A phenylalanine on a loop of the target lies within the site studied here, close to a strand that carries a tryptophan and a serine. The target is a protein containing a translation elongation factor EFTu/EF1A C-terminal domain, and the binder is a nanobody.

Target sequence: MKKIAGVSLYFLTEAEGGQKGLITEDFSTPVVFDVDQDLRFGLWSVVVKLHCKPSELRQAQGELYYLFHDSTEVPHHLLEPGNTFSLKTNRTIAKGRIESIIEK

Starting nanobody sequence: QVQLVESGGALVQPGGSLRLSCAASGFTFSESPMRWYRQAPGKEREWVAGIDPYGYDSKYEDSVKGRFTISRDDARNTVYLQMNSLKPEDTAVYYCAKLDISGDDLTDDYWGQGTQVTVSS

Predicted complex (target, then binder):
């Protein structure tokens, strides 16, 4: 069962250590929650569905769920309002916050 | 349009190994998560393994952990499934799937034709 969260995002500039360019479409990338920096629950990817293209201030709203939500080990409990996170590849490309839970 | 072609299925003895390949075309492979599914006769299709677009996150159904490895080669637009220590219960048609993360429905949209794996003494 897929747990979906509403999120707010900020996409880091290249000068801030982010990737070149701006992500304008839905994407999937690993997530690291600030409350689980040591990855005690493992490294997991999420799917991010942007409601709109990021603003000129590099901000966006969207929905987020775990890519491999079929796994029995997926840490759904980290999807909790108030939790902050980083979207990461070999670098942090965005920072975000869980704003709400959208269970469908 | 999107095409996924699985290959490498064969008849093997228990304990054997196979490597399945899935050649992809018609989409930006490097941006797509990929999965392997399997379907045994009379059973529903089940998830086997998945890999994220960057290759950092690979996940496996419990019964294949430690025996199967998913990987991707973006230069060749190909996803692989290395299957070791094969058991009779691994007998199935194996399907490669592309997840469509850009739509509204959040479902798998595209499947290959499948490749038959038979594990039998």
């Amino acid at each position: 069962m897929k747990k979906i969260a509403g999120v707010s995002l900020y996409f880091l500039t290249e000068a801030e250590g982010g990737q070149k360019g701006l992500i304008t479409e839905d994407f999937s990338t690993p997530v690291v929650f600030d409350v689980d920096q040591d990855l005690r629950f493992g490294l997991w990817s999420v799917v991010v569905k942007l409601h709109c293209k990021p603003s000129e201030l590099r901000q966006a709203q969207g929905e987020l769920y775990y890519l491999f939500h079929d796994s029995t080990e997926v840490p759904h409990h980290l999807l909790e309002p108030g939790n902050t996170f980083s979207l990461k590849t070999n670098r942090t490309i965005a920072k975000g916050r869980i704003e709400s839970i959208i269970e469908k | 349009q999107v095409q996924l072609v699985e290959s490498g299925g064969a008849l093997v003895q228990p304990g054997g190994s196979l490597r399945l390949s899935c050649a992809a075309s018609g989409f930006t492979f490097s941006e797509s998560p990929m999965r392997w599914y399997r379907q045994a006769p009379g059973k529903e299709r089940e998830w086997v393994a998945g890999i994220d677009p960057y290759g950092y996150d690979s996940k496996y159904e419990d019964s294949v952990k430690g025996r199967f490895t998913i990987s991707r080669d973006d230069a060749r637009n190909t996803v692989y499934l290395q299957m070791n220590s094969l058991k009779p219960e691994d007998t199935a048609v194996y399907y490669c799937a592309k997840l469509d993360i850009s739509g509204d429905d959040l479902t798998d949209d595209y499947w290959g034709q499948g490749t038959q794996v038979t594990v039998s003494s």

Every structure and outcome here comes from calculation, and no affinity has been measured. Residues are numbered sequentially along each chain, without an antibody numbering scheme.

In the starting model, the binder's CDR2 residues D57 and K59 lie against that phenylalanine, target F68, and against target W44. The binder's CDR1 meets target L67 and D70, its framework reaches target D70, S71 and E73, and its CDR3 runs alongside target K49. Each round alters the working design, meaning the best variant so far, and is judged against it.

## Round 1: D52W

Changing D52 in CDR2 to tryptophan makes predicted binding far weaker. The aspartate forms a hydrogen bond with target S45, whereas the variant cannot be placed on the target with confidence. A bulky indole probably fits poorly where a short carboxylate meets a hydroxyl. The working design keeps D52.

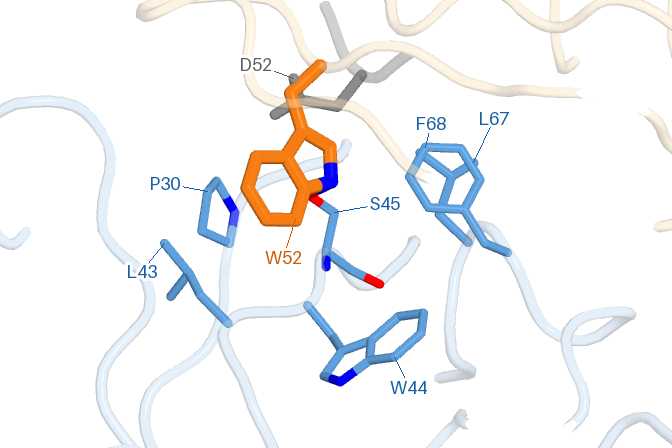
D52W beside target W44, S45 and F68, with the old side chain gray, the new one orange and target residues blue. In every panel, a dashed line is a polar contact in that particular model; only those that persist from model to model count as bonds in the text.

## Round 2: R35K and D104E

With R35K in CDR1 and D104E in CDR3, predicted binding is essentially unchanged. Binder R35 forms a salt bridge with target D70 and a hydrogen bond to the target's L67 backbone, while the lysine rests against target F68 instead. Binder Y37 gains a hydrogen bond to D70, perhaps compensating, although some CDR2 contacts disappear. Binder position 104 makes little contact in either form. Neither change is kept.

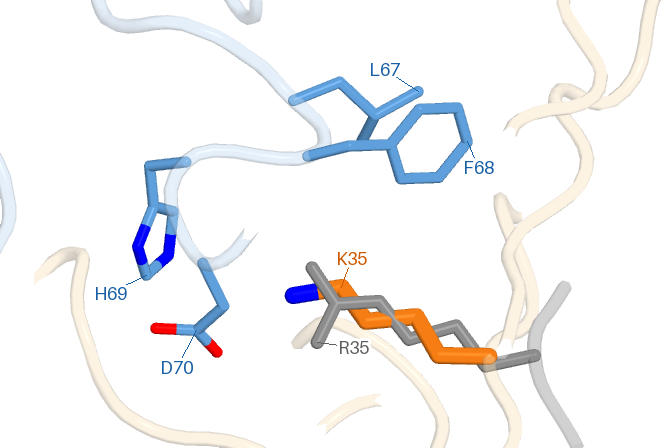
R35K beside target L67, F68, H69 and D70.

## Round 3: K59F

The CDR2 change K59F is strongly disfavored by the calculation. Lysine lies along target W44 and F68 and donates a hydrogen bond to the backbone of target L43. Phenylalanine offers a nonpolar surface but no donor, and is much wider, which may explain why no reliable binding arrangement emerges. K59 stays.

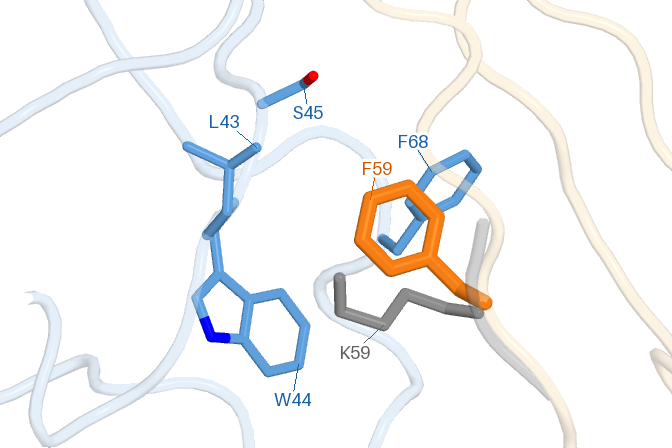
K59F laid onto the earlier design's pose, with target L43, W44, S45 and F68.

## Round 4: Y56L

Replacing Y56 in CDR2 with leucine improves predicted binding. Both side chains contact target P30 and T89, so the smaller aliphatic group may simply fit the proline ring and threonine methyl more comfortably. Elsewhere, binder framework residue D62 gains a hydrogen bond to target T72. Y56L enters the working design.

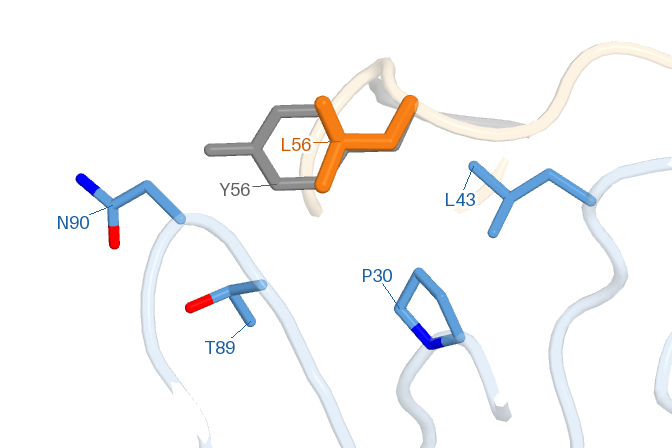
Y56L beside target P30, L43, T89 and N90.

## Round 5: L56F and D57Y

Together, L56F and D57Y in CDR2 greatly reduce predicted binding. Binder L56 covers target P30 and T89, while D57 sits against target W44 and F68 and hydrogen-bonds to the side chain and backbone of target S45. With both rings introduced, the complex becomes uncertain. Crowding and lost polar bonds are plausible causes, but neither change is isolated, and both are dropped.

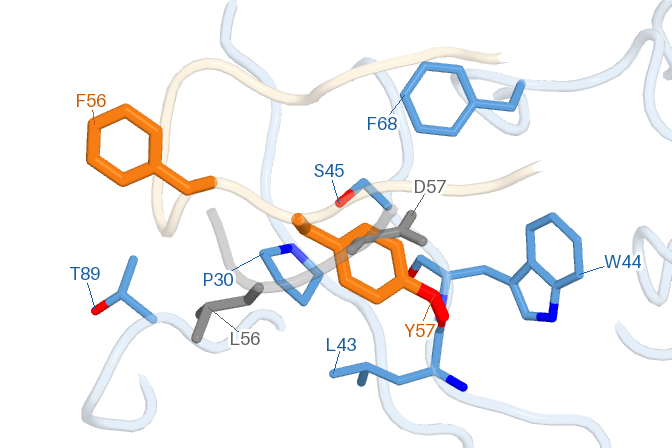
L56F and D57Y with target P30, W44, S45, F68 and T89.

## Round 6: G50I

Predicted binding is far weaker when G50 in CDR2 becomes isoleucine. The glycine only grazes target F68, yet the variant has no dependable placement. A residue with little contact can still matter because it leaves room, and a branched side chain here may crowd F68 or the binder's own residues. Glycine is retained.

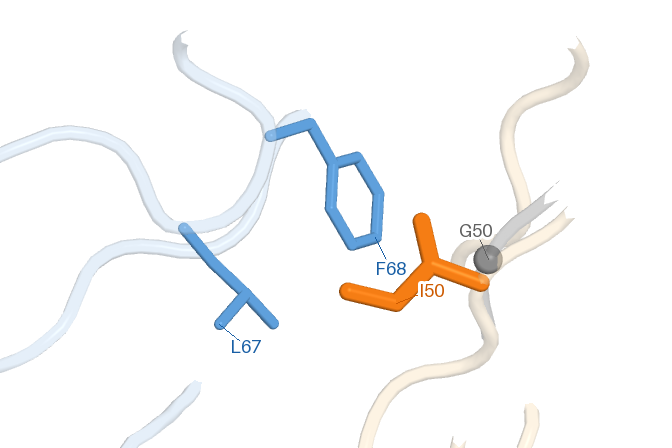
G50I beside target L67 and F68.

## Round 7: G50Y and Y54R

The CDR2 pair G50Y and Y54R is heavily disfavored by the calculation. It adds a ring near target F68 and replaces the tyrosine that lies on target T29 and T89, leaving the binding geometry unresolved. The result agrees with a lack of space at binder position 50, though the arginine may also contribute. Both changes are set aside.

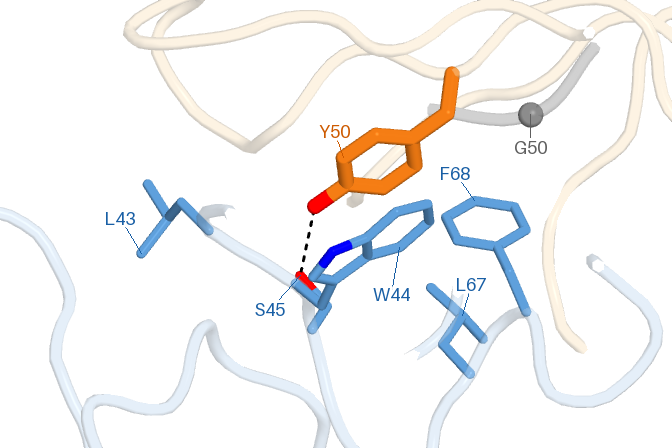
G50Y with target L43, W44, S45, L67 and F68.

## Round 8: L106V

Shortening L106 in CDR3 to valine leaves predicted binding about the same. In the working design the leucine touches target H69, while valine finds no consistent partner. That contact appears to contribute little, and the working design continues with leucine.

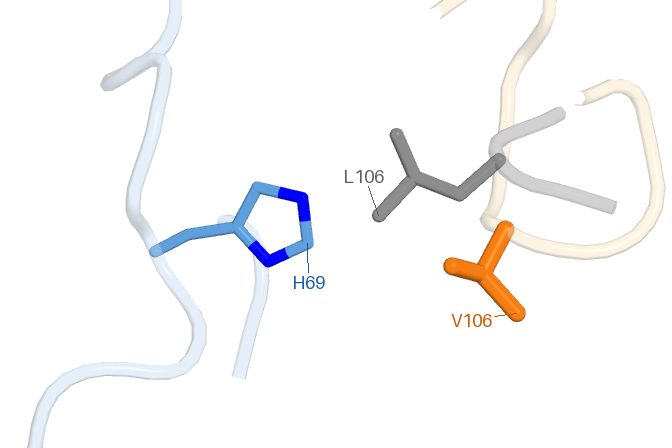
L106V beside target H69.

## Round 9: L56M

L56M in CDR2 is neither favored nor disfavored by the calculation. Methionine preserves leucine's contacts with target P30 and T89 and also reaches target L43. The patch seems to accept either aliphatic side chain, with the extra reach perhaps offset by the cost of ordering a more flexible one. L56 remains.

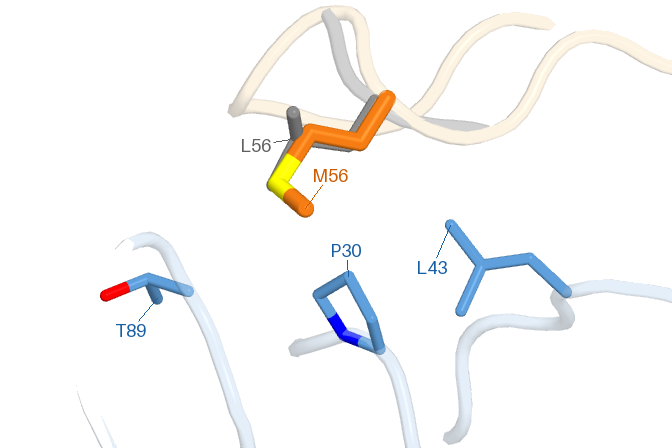
L56M beside target P30, L43 and T89.

## Round 10: D104Q

When D104 in CDR3 becomes glutamine, predicted binding is effectively unchanged. The aspartate only brushes target K2 and K49, and glutamine makes no lasting contact. Despite the nearby lysines, a negative charge here seems dispensable. The change is not adopted.

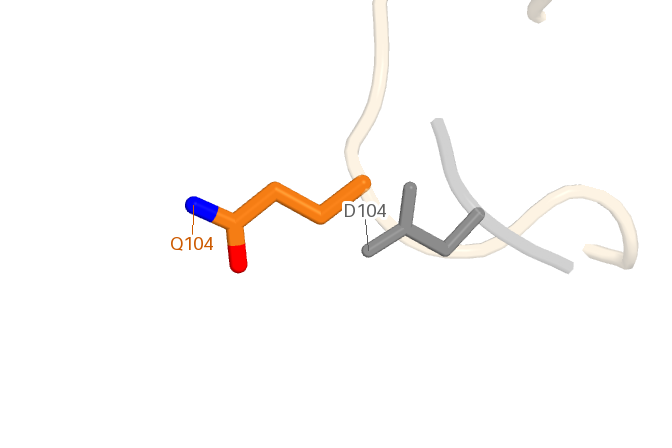
D104Q with the old binder laid onto the new pose and no target residue close enough to draw.

## Round 11: D57P

D57P in CDR2 sharply reduces predicted binding. The aspartate's hydrogen bonds to target S45 and its fit against target W44 and F68 give way to a complex that cannot be modelled reliably. Proline lacks both the carboxylate and a backbone NH, and it restricts the chain's shape, any of which could matter beside a target strand. D57 is kept.

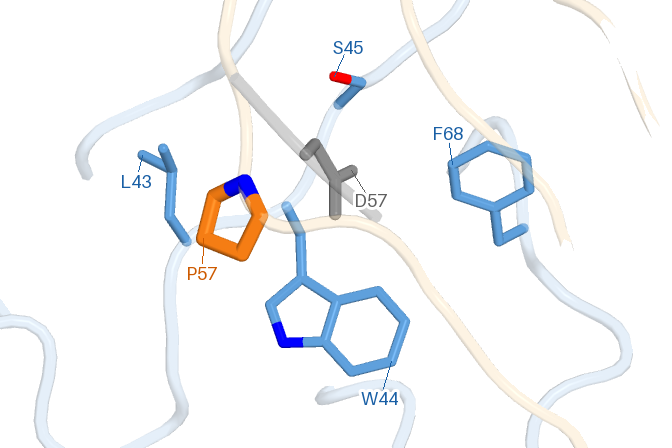
D57P laid onto the earlier design's pose, with target L43, W44, S45 and F68.

## Round 12: S102I

Exchanging S102 in CDR3 for isoleucine has no clear effect on predicted binding. Serine makes a backbone hydrogen bond with target K49, whereas isoleucine only skims target E25, D26 and K49. Neighboring binder residue I101 gains contact with target S28, which may balance the loss. Serine stays in place.

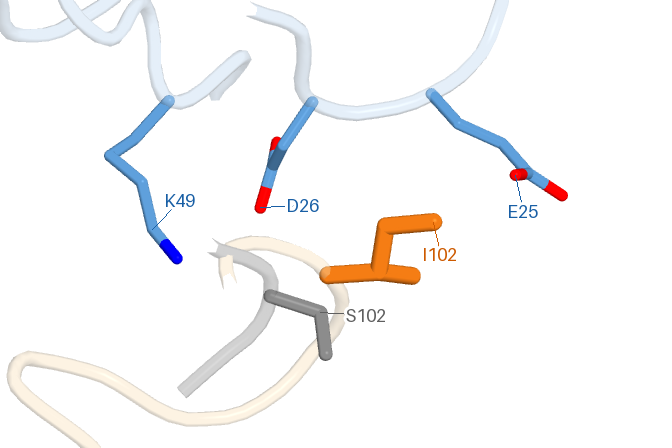
S102I beside target E25, D26 and K49.

## Round 13: D52F

With D52F in CDR2, predicted binding is much weaker. Phenylalanine cannot supply the hydrogen bond to target S45, and the calculation finds no convincing placement. This echoes the tryptophan result, although both variants add bulk and remove the carboxylate at once, so they cannot separate those causes. The change is discarded.

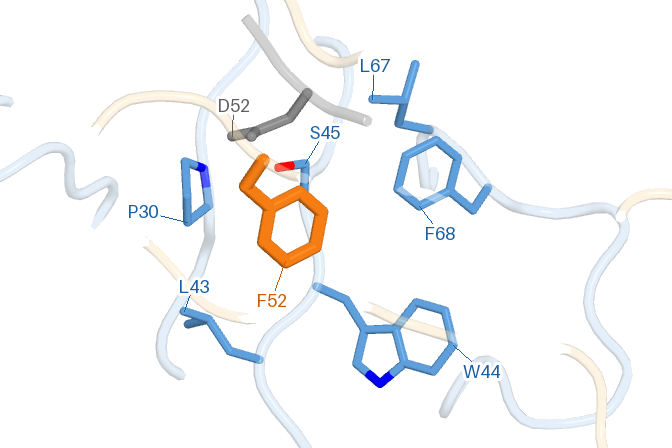
D52F with target P30, W44, S45, L67 and F68.

## Round 14: D104F

The CDR3 change D104F leaves predicted binding roughly level. Where aspartate scarcely reaches target K2 and K49, phenylalanine settles against target I4, K49, E63 and Y65. The added contact brings no evident gain, possibly because covering charged groups offsets the benefit of nonpolar packing. The working design retains D104.

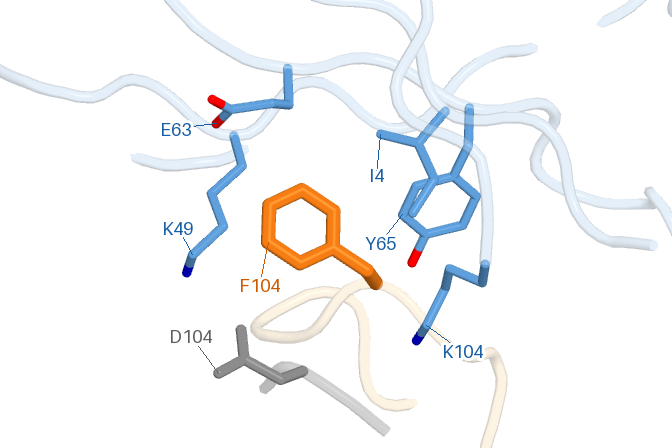
D104F with the old binder laid onto the new pose, beside target I4, K49, E63 and Y65.

## Round 15: D108P

D108P in CDR3 is favored by the calculation. Neither residue holds a steady contact with the target, so direct interactions do not explain the result. Binder L106 gains contact with target V47, while binder D62 loses its hydrogen bond to target T72. Proline may restrain the loop in a useful shape, or removing the charge may help. The change is carried forward.

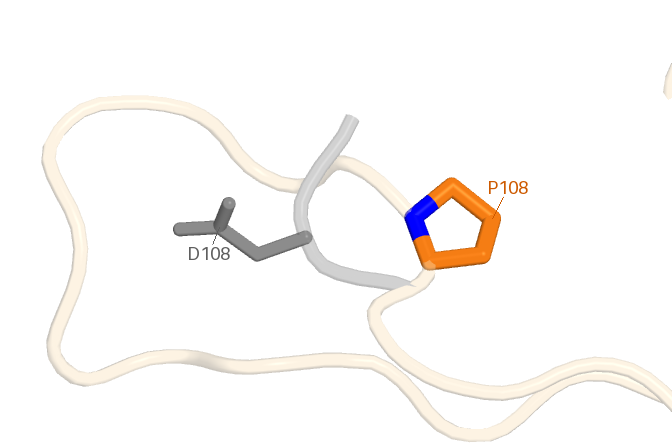
D108P with the old binder laid onto the new pose and no target residue near enough to show.

## Round 16: P53Q

Predicted binding is stronger with P53Q in CDR2. Proline simply rests against target S28, whereas glutamine forms a hydrogen bond to its backbone, a plausible source of the gain. The wider interface shifts as well. Binder R35 gives up its bond to target L67 for contact with target F68 and a renewed salt bridge with target D70, which binder W47 also touches again. Binder D57 loses its bond to the target's S45 side chain, and binder L106 leaves target V47. Q53 joins the working design.

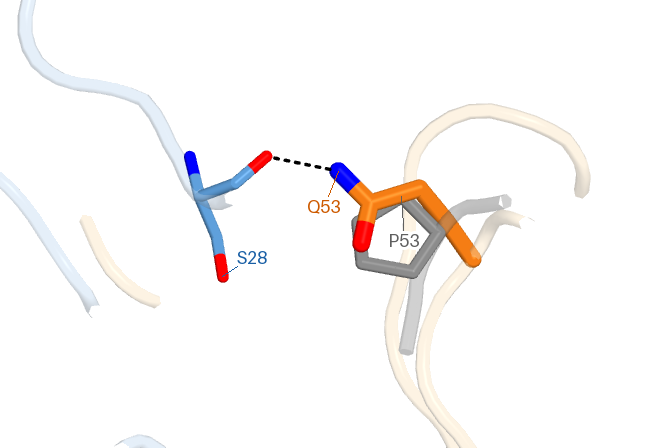
P53Q beside target S28.

## Round 17: D52S

The calculation strongly disfavors D52S in CDR2. Serine makes only glancing contact with target S45, L67 and F68, and the hydrogen bond from this position is lost. Binder D57 regains its bond to the S45 side chain but leaves F68, and binder Y54 separates from target P30 and T89. Since a small replacement fares poorly just as the large ones do, aspartate's particular reach and hydrogen bonding probably matter. D52 is retained.

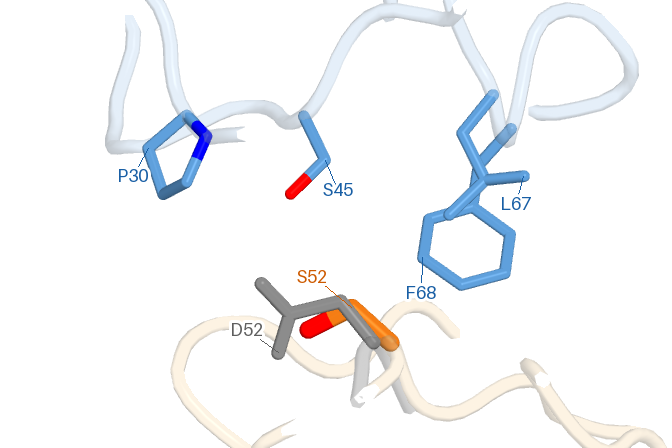
D52S beside target P30, S45, L67 and F68.

## Round 18: S58K and L106V

Combining S58K in CDR2 with L106V in CDR3 improves predicted binding. Binder position 58 has no consistent target partner before or after, and valine keeps the contacts that leucine now makes with target Y65 and L67. The visible gain is at binder D105, which forms a salt bridge with target K2 and a hydrogen bond to target H69. L106V alone is neutral in an earlier design and S58K is untested alone, so the credit cannot be divided. Both enter the working design.

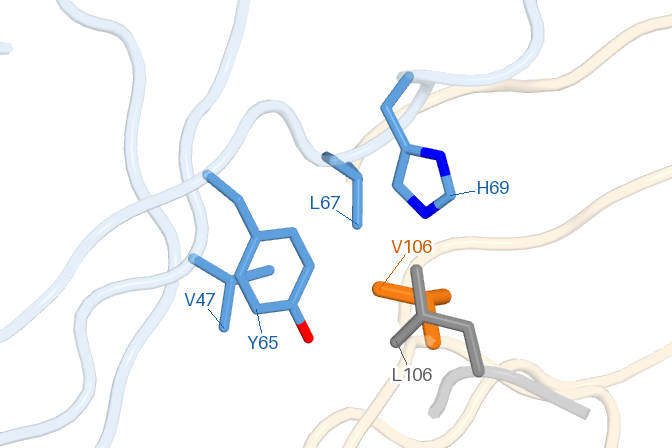
L106V beside target V47, Y65, L67 and H69.

## Round 19: R35V and D57M

R35V in CDR1 and D57M in CDR2 together make predicted binding far weaker. Valine still touches target F68 but cannot pair with target D70, and methionine lies on target P30, L43 and W44 without bonding to the target's S45 backbone. Binder Y37 picks up D70, but binder D52 loses S45 and binder Y54 loses target T29 and P30. Nonpolar contact seems a poor substitute for these polar interactions, though each change's share is unknown. Neither is kept.

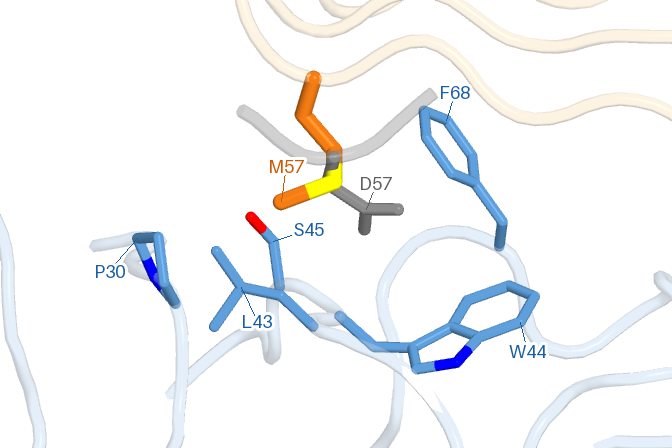
D57M with target P30, L43, W44, S45 and F68.

## The resulting design

The best design in the series is that of round 18, carrying P53Q, Y56L, S58K, L106V and D108P. Its predicted binding is far stronger than that of the start, and its interface is modelled with confidence.

Final nanobody sequence: QVQLVESGGALVQPGGSLRLSCAASGFTFSESPMRWYRQAPGKEREWVAGIDQYGLDKKYEDSVKGRFTISRDDARNTVYLQMNSLKPEDTAVYYCAKLDISGDDVTPDYWGQGTQVTVSS

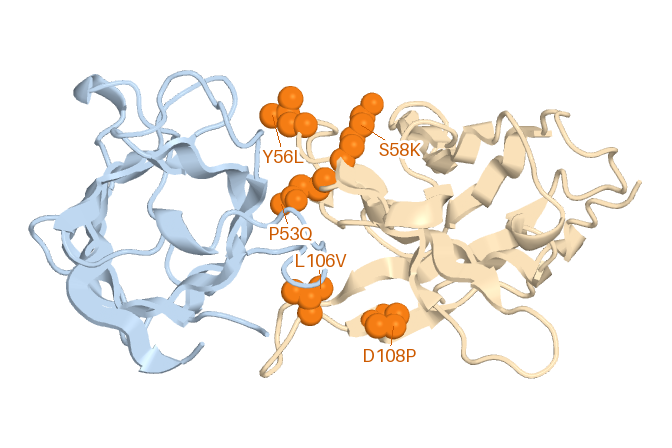
The whole final complex, with the target pale blue, the binder pale orange and side chains that differ from the start as orange spheres.

## What this target asks of a binder

The predictions favor a closely fitted, polar CDR2 around target W44, S45 and F68. Binder D52 and D57 supply hydrogen bonds to S45, K59 spans the aromatic rings to reach the target's L43 backbone, and G50 appears to leave necessary room. Beside this core, they favor a glutamine at binder position 53, bonded to the target's S28 backbone, and leucine or methionine over tyrosine at position 56, next to target P30.

In CDR3, the favored design uses backbone hydrogen bonds from binder residues 101 to 103 to target K49, nonpolar contact from I101 and V106, and a salt bridge from D105 to target K2. Proline at binder position 108 seems to help indirectly, and K58 is supported only in combination with V106. Binder positions 102 and 104 tolerate the replacements tried, and lysine can stand in for R35 near target D70, at least alongside D104E.

The calculations argue against bulk at binder position 50, aromatic residues or serine at 52, proline at 57 and phenylalanine at 59. Tyrosine and methionine at 57 are also suspect, though each is tested only with another change. Although the site displays aromatic rings, predicted binding falls steeply in every variant that trades binder D52, D57 or K59 for a more hydrophobic residue.